# Nanobody mutations against an AtuA-like ferredoxin-fold protein

The target is a bacterial AtuA-like ferredoxin-fold domain-containing protein: MKLWEIAHSRTGDKGNISNVSLIAYDAKDFEMLKEKVTPERVKEHFKGMVHGDVVRYELPNIHALNFVMYAALGGGVTRSLSVDMHGKGLSSYLLDMEI

The starting nanobody, numbered sequentially along the chain, is: QVQLVESGGGLVQAGDSLRLSCAASGRALNRLSRAWFRQAPGKEREFVAAITPIYGDTYYADSVRGRFTISKDNAKNTVNLRMNSLKSEDTAIYYCAAGPGDDPDFLKSPSGYDYWGQGTQVTVSS

Backbone model:
Amino acid sequence: MKLWEIAHSRTGDKGNISNVSLIAYDAKDFEMLKEKVTPERVKEHFKGMVHGDVVRYELPNIHALNFVMYAALGGGVTRSLSVDMHGKGLSSYLLDMEI
Amino acid sequence: QVQLVESGGGLVQAGDSLRLSCAASGRALNRLSRAWFRQAPGKEREFVAAITPIYGDTYYADSVRGRFTISKDNAKNTVNLRMNSLKSEDTAIYYCAAGPGDDPDFLKSPSGYDYWGQGTQVTVSS
């Protein structure tokens, strides 16, 4: 199952730090997102592009996770990913994760 | 599996209108951005129009803005392209596409879309 089937995503960055949110469409799916979408899996999914830490924050009142990604190569992760990820942005690439 | 099928192509005269439809099958189709691209002989596939899944924001190539309208019908899982004031340069194979994400910077790129139809020919004679 692909993440885009059960969640949507927004991106932002500032310098070499990138943020990507993952918001469940339905509250019933939030526990599965927490279980399946770990910082370790996100870092592996973005390997070669995100070389620093991935930190996950939980926003249970809106059934969302927020991932902060550090030390991307050559500026913000979003710009690097648009070249290296077949023209996809950070949110689109995250939403392609299989869980 | 997402599958997309275009219909409504044909031969028309310059100045005419035409309506393309893209039927979709699969899971969670209302959660994908939907788009139309076109490819003329000897040219790269180019962006025509896109519509986002939740808020229905629309985006158009400059060459079609004001003439073409993208719309969707979530109940029927179809996306339509109404093409008015057709010109000979609109002659192409038209492809519908679907993919995750709604970032405007990436909606206009073919690489932003994972699922593609087989295409429908539109020919505009002068």

All structures and outcomes here are model predictions, and experiments might show something different.

## CDR1 and CDR3

The first candidate, Arg31Thr in the nanobody's CDR1, scores below the starting design, which serves as the parent. It swaps a long, positive side chain for a short, neutral one. Neither version docks convincingly, so no contact explains the drop.

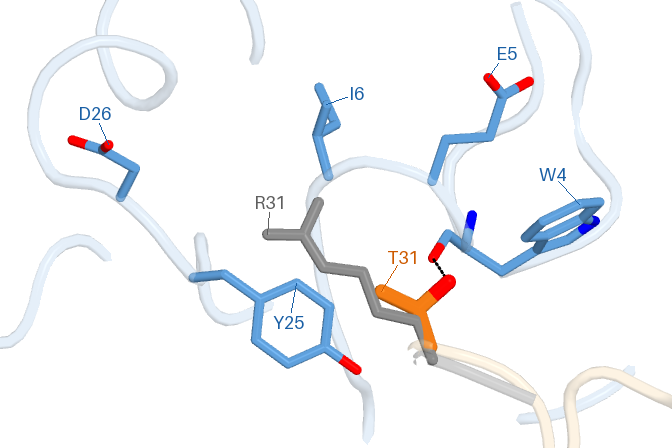
Arg31Thr near target Glu5, Tyr25 and Asp26, with the old side chain gray, the new one orange and target residues blue. Each close-up shows one of several predicted models, with close polar atoms joined by dashes; the text counts only contacts that most of the models share.

Phe106Asp/Gly112Tyr, both in CDR3, is predicted to be damaging. An aromatic ring becomes an acid and a flexible glycine gains a bulky ring, but with docking still uncertain, neither can be singled out.

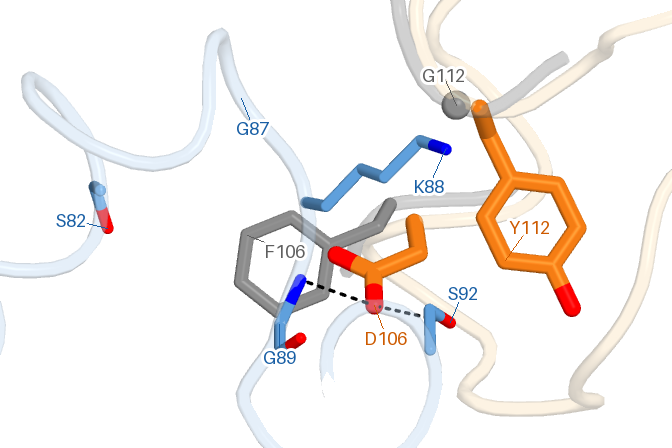
Phe106Asp/Gly112Tyr beside target Gly87, Lys88, Gly89 and Ser92.

Asp103Gln/Tyr115Phe also scores below the parent. CDR3 gives up a negative charge and a hydroxyl, and there is no reliable complex to show which matters.

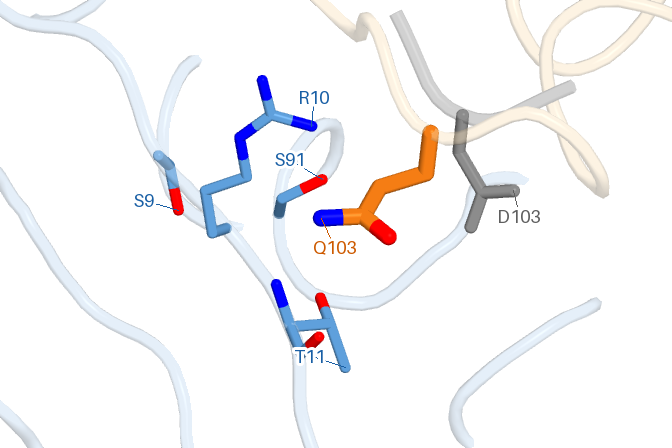
Asp103Gln with target Ser9, Arg10, Thr11 and Ser91.

Arg34Lys in CDR1 is predicted to be tolerated, without improving on the parent. Lysine preserves the positive charge and makes no lasting contact with the target.

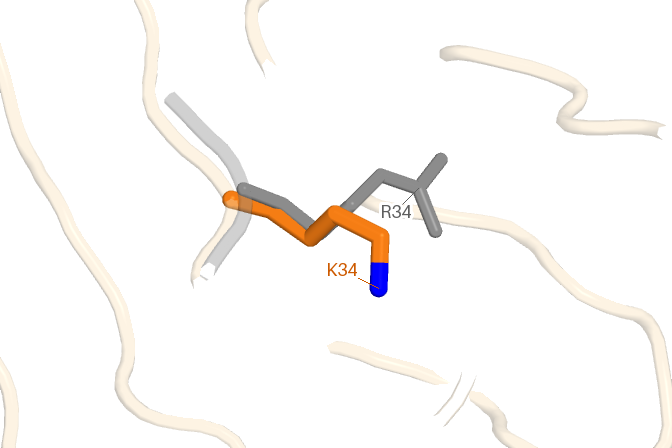
Arg34Lys, with no target residue close enough to draw.

For Arg31Glu/Phe106Trp, the predicted effect is damaging. The pair reverses a CDR1 charge and enlarges a CDR3 ring, and the nanobody's placement remains too uncertain to separate the two.

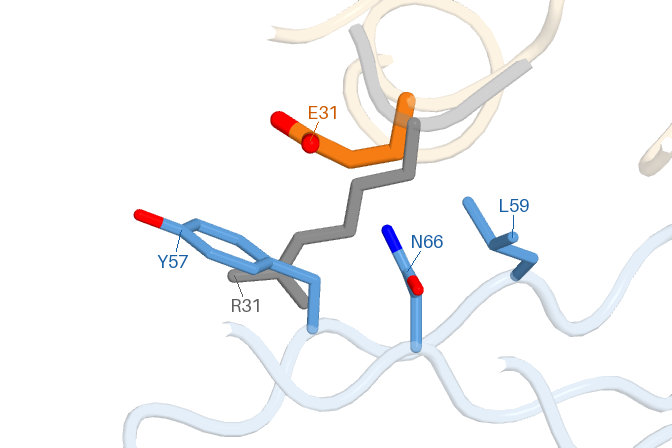
Arg31Glu near target Tyr57, Leu59 and Asn66, with the old binder laid onto the new pose.

Asp114Asn in CDR3 scores about level with the parent. The amide keeps the acid's shape without its charge, but an unsettled complex says little about that charge's value.

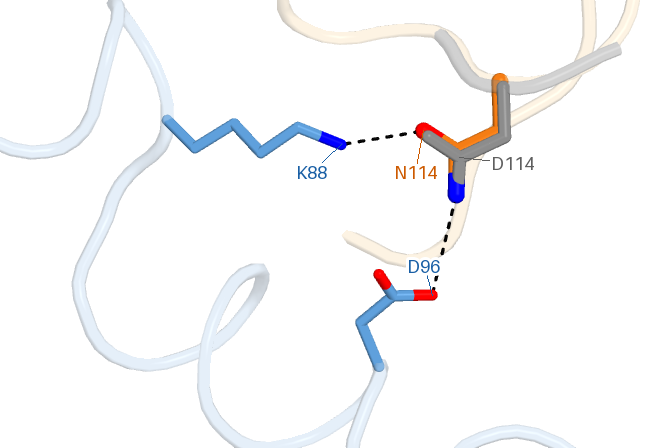
Asp114Asn beside target Lys88 and Asp96.

Leu32Trp/Phe106Gln scores below the parent. CDR1 gains bulk while CDR3 trades a ring for a polar amide, again with no dependable contacts to interpret.

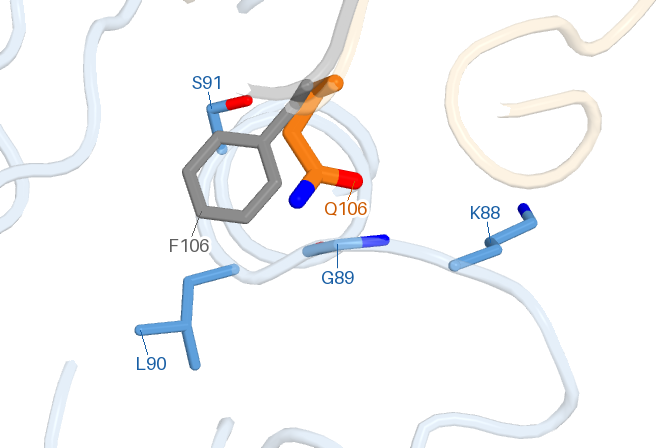
Phe106Gln near target Lys88, Gly89 and Ser91, with the old binder laid onto the new pose.

## Across the three binding loops

Ile54Leu/Ser111Asn comes out as tolerated in the prediction. Leu54 in CDR2 rests against target Tyr25, while Asn111 in CDR3 lies against target His86 and Gly87 and hydrogen-bonds to the His86 backbone. These contacts bring no overall gain, and the parent stays.

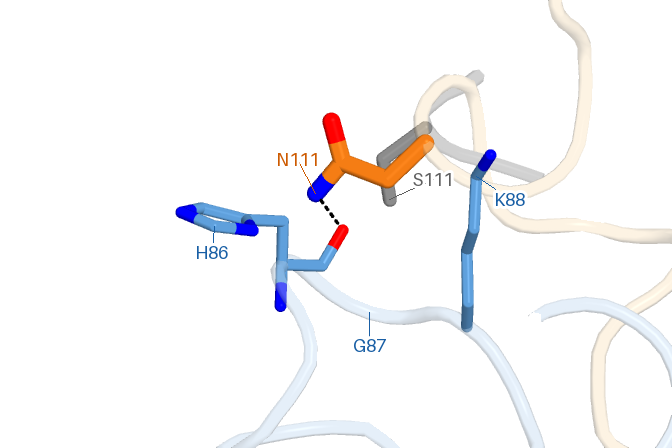
Ser111Asn with target His86, Gly87 and Lys88.

Pro100Gly/Phe106Leu is predicted to be damaging. Replacing proline with glycine may loosen CDR3, and leucine lacks phenylalanine's flat face, but no trustworthy docking supports either explanation.

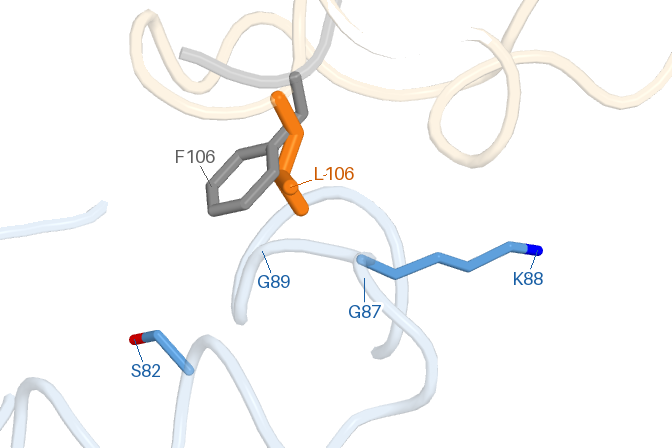
Phe106Leu beside target Ser82, Gly87, Lys88 and Gly89.

Leu29Ser in CDR1 scores above the starting design and becomes the parent. The nanobody now has a defined placement, though Ser29 only grazes target Trp4. Removing a hydrophobic side chain may let the loop settle differently, since so light a contact hardly explains the gain.

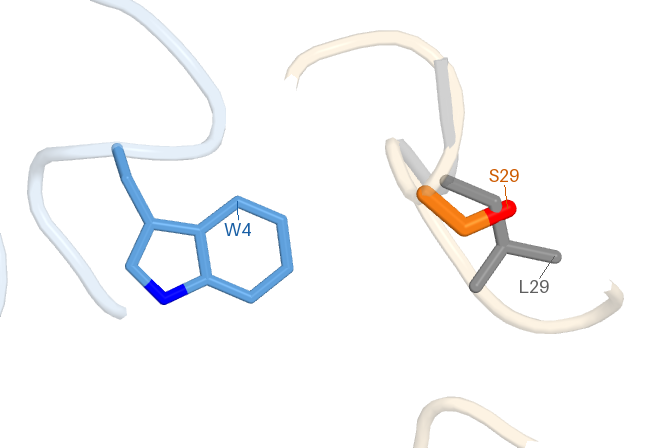
Leu29Ser next to target Trp4.

## Around the target's Lys88 loop

Asp103Glu is predicted to be advantageous and is carried forward. The parent's aspartate only brushes target Thr11, whereas glutamate lies against target Gly89 and hydrogen-bonds to Ser91 and Ser92 in the following helix. The charge is unchanged, so the likely benefit is reach: one more methylene brings the carboxylate to the serines.

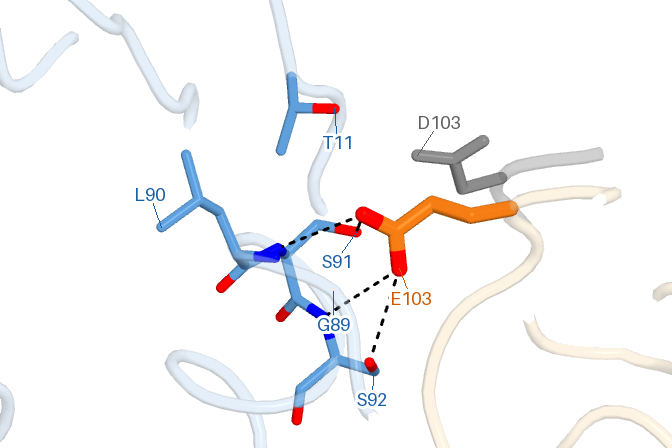
Asp103Glu with target Thr11, Gly89, Ser91 and Ser92.

Tyr55Asp/Phe106Tyr scores about the same as the parent and is not kept. In CDR2, Tyr55 has no persistent contact, and Asp55 only skims target Arg10. The parent's Phe106 covers target Ser82, Gly87, Lys88 and Gly89. Tyrosine still covers the last three and hydrogen-bonds to the Ser82 backbone, with no net benefit for the pair.

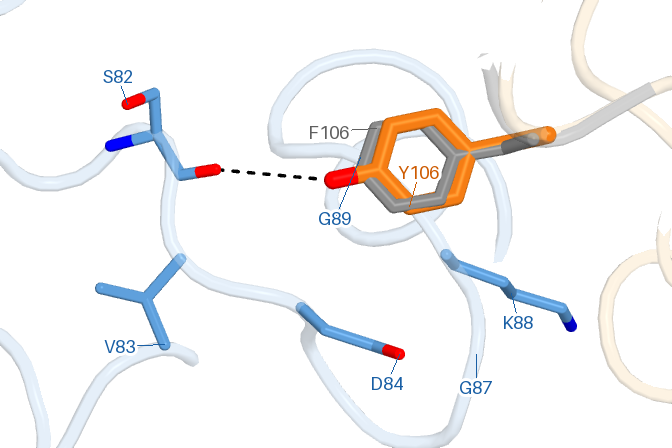
Phe106Tyr against target Ser82, Gly87, Lys88 and Gly89.

Arg31Pro/Phe106Tyr scores far below the parent, and the complex loses its defined placement. The parent's Arg31 hydrogen-bonds to the backbone of target Glu5, leans on Tyr25 and forms a salt bridge with Asp26. Proline can supply neither the hydrogen bond nor the charge, and it constrains the backbone. Since Tyr106 is tolerated in the previous pair, proline is the likelier cause.

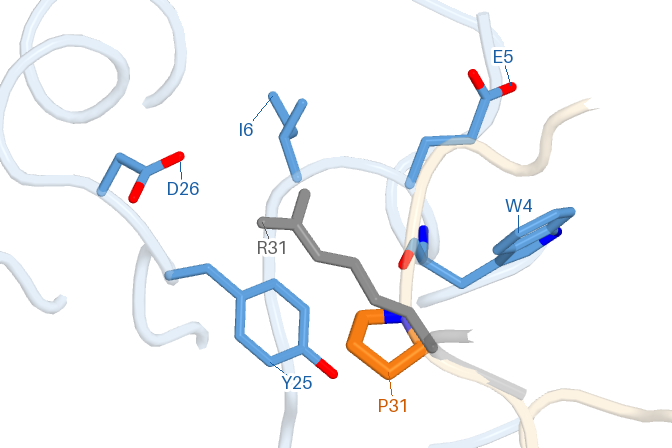
Arg31Pro near target Glu5, Tyr25 and Asp26, with the variant laid onto the earlier design's pose.

With Gly99Met/Phe106Tyr, the prediction is advantageous, and both mutations enter the parent. Gly99 in CDR3 has no stable contact, and Met99 just reaches target Ser92. Tyr106 keeps the ring against target Gly87, Lys88 and Gly89, but no longer Ser82.

Nearby, the nanobody's Pro100 gains a backbone hydrogen bond to target Ser92, and its Glu103 adds a hydrogen bond to target Thr11 and packing against Ser91. This suggests a better-seated CDR3, although neither mutation is tested alone.

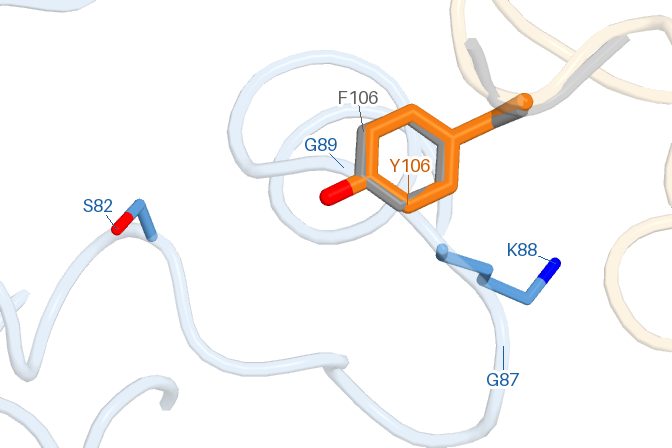
Phe106Tyr beside target Ser82, Gly87, Lys88 and Gly89.

## The Tyr25 patch and the CDR3 contacts

Ile54Val is predicted to be tolerated, leaving the parent as it is. Both branched side chains sit against target His8 and Tyr25, so isoleucine's extra carbon appears dispensable.

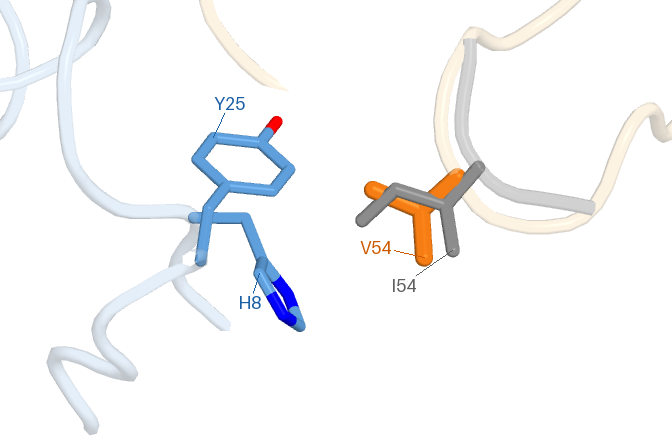
Ile54Val against target His8 and Tyr25.

Arg31Asn/Tyr115Phe scores below the parent. Asn31 retains the contact with target Tyr25 and hydrogen-bonds to the backbones of both Trp4 and Glu5, but the salt bridge to Asp26 is gone. Phe115 meets target Trp4 as tyrosine does. The lost charge pair is a plausible cause and fits the other replacements of Arg31, though the missing hydroxyl at 115 could contribute.

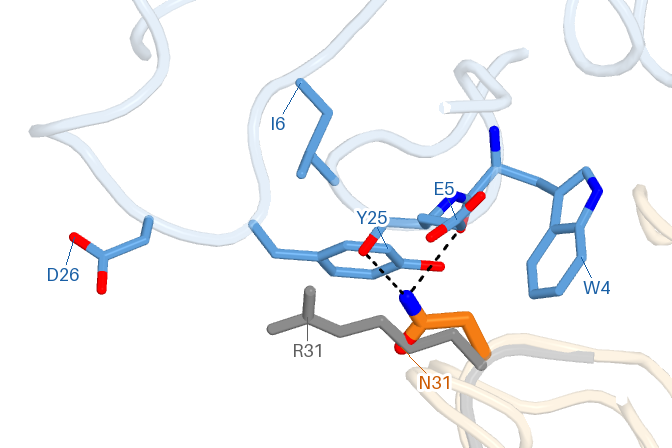
Arg31Asn with target Trp4, Glu5, Tyr25 and Asp26.

Ile54Val/Ser111Asp scores above the parent and replaces it. Val54 keeps the contacts with target His8 and Tyr25, and Asp111, like serine, makes only glancing contact with target His86 and Gly87. The nanobody's Pro100 now also presses against target Lys88. Because Val54 alone changes little, the gain probably depends on Asp111. Its charge may suit the neighborhood of Lys88, but it forms no salt bridge in the model.

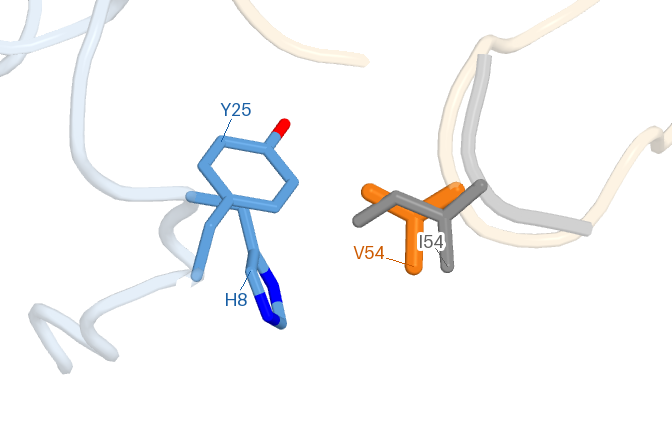
Ile54Val beside target His8 and Tyr25.

Gly101Ala in CDR3 is predicted to be severely damaging. Glycine lightly touches target Ser92 and Leu95, while alanine sits against Ser91 and Ser92. Two hydrogen bonds disappear, one from the nanobody's Glu103 to target Ser91 and one from its Gly112 backbone to target Lys88. The methyl probably crowds the helix or disfavors a backbone shape that glycine allows, shifting the loop.

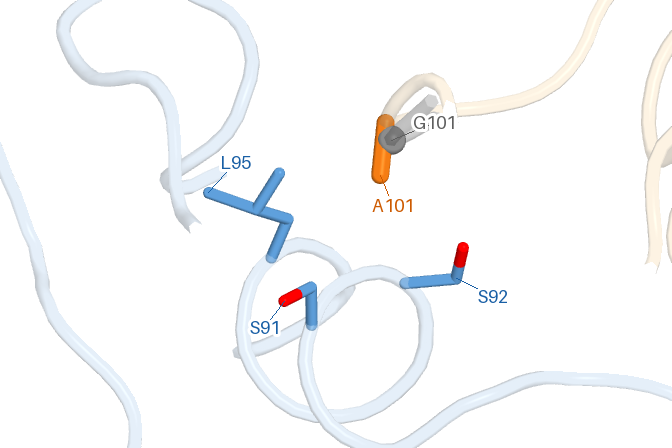
Gly101Ala with target Ser91, Ser92 and Leu95.

## The whole interface

The best design carries Leu29Ser/Ile54Val/Gly99Met/Asp103Glu/Phe106Tyr/Ser111Asp. It scores far above the start and has a confidently predicted interface.

Its sequence is: QVQLVESGGGLVQAGDSLRLSCAASGRASNRLSRAWFRQAPGKEREFVAAITPVYGDTYYADSVRGRFTISKDNAKNTVNLRMNSLKSEDTAIYYCAAMPGDEPDYLKSPDGYDYWGQGTQVTVSS

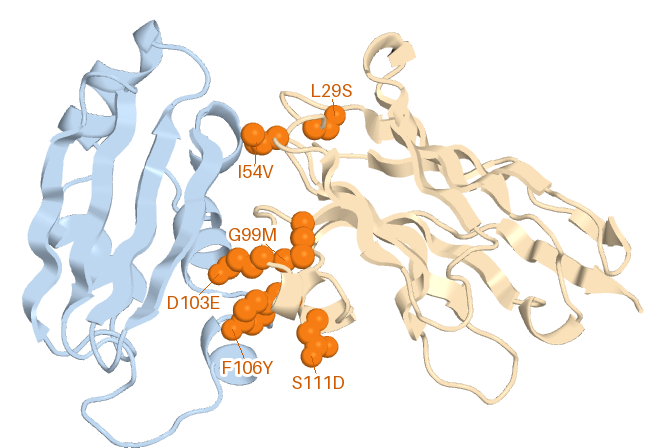
The final complex, with the target pale blue, the binder pale orange and side chains that differ from the start as orange spheres.

The predictions favor a CDR3 fitted closely to the target's Lys88 loop and the helix after it. Binder position 103 wants an acid long enough to hydrogen-bond to target Thr11, Ser91 and Ser92. Gly101 appears to leave the necessary room, while Pro100 lies against target Trp4, Lys88 and Leu95. Phenylalanine or tyrosine at 106 covers target Lys88 and Gly89, whose lack of a side chain suits a flat ring. Target Lys88 also takes a hydrogen bond from the binder's Gly112 backbone and a salt bridge from its Asp114, although that acid sits near the like charge of target Asp96.

On the other side, the models favor arginine at 31 to span target Glu5, Tyr25 and Asp26, with the binder's Arg27 also pairing with Glu5. Binder Val2, Leu32 and Tyr115 gather around target Trp4. A modest branched hydrophobe at 54 suffices for target His8 and Tyr25, and binder Tyr55 rests on target Arg10. Serine is preferred to leucine at 29, and Met99 and Asp111 belong to favored pairs, all with little direct contact.

The clearest things to avoid, by these predictions, are a side chain at 101, shortening Glu103 and replacing Arg31, especially with proline. Aspartate, glutamine, leucine and tryptophan at 106 are suspect too, though each appears only in a paired mutation with uncertain docking.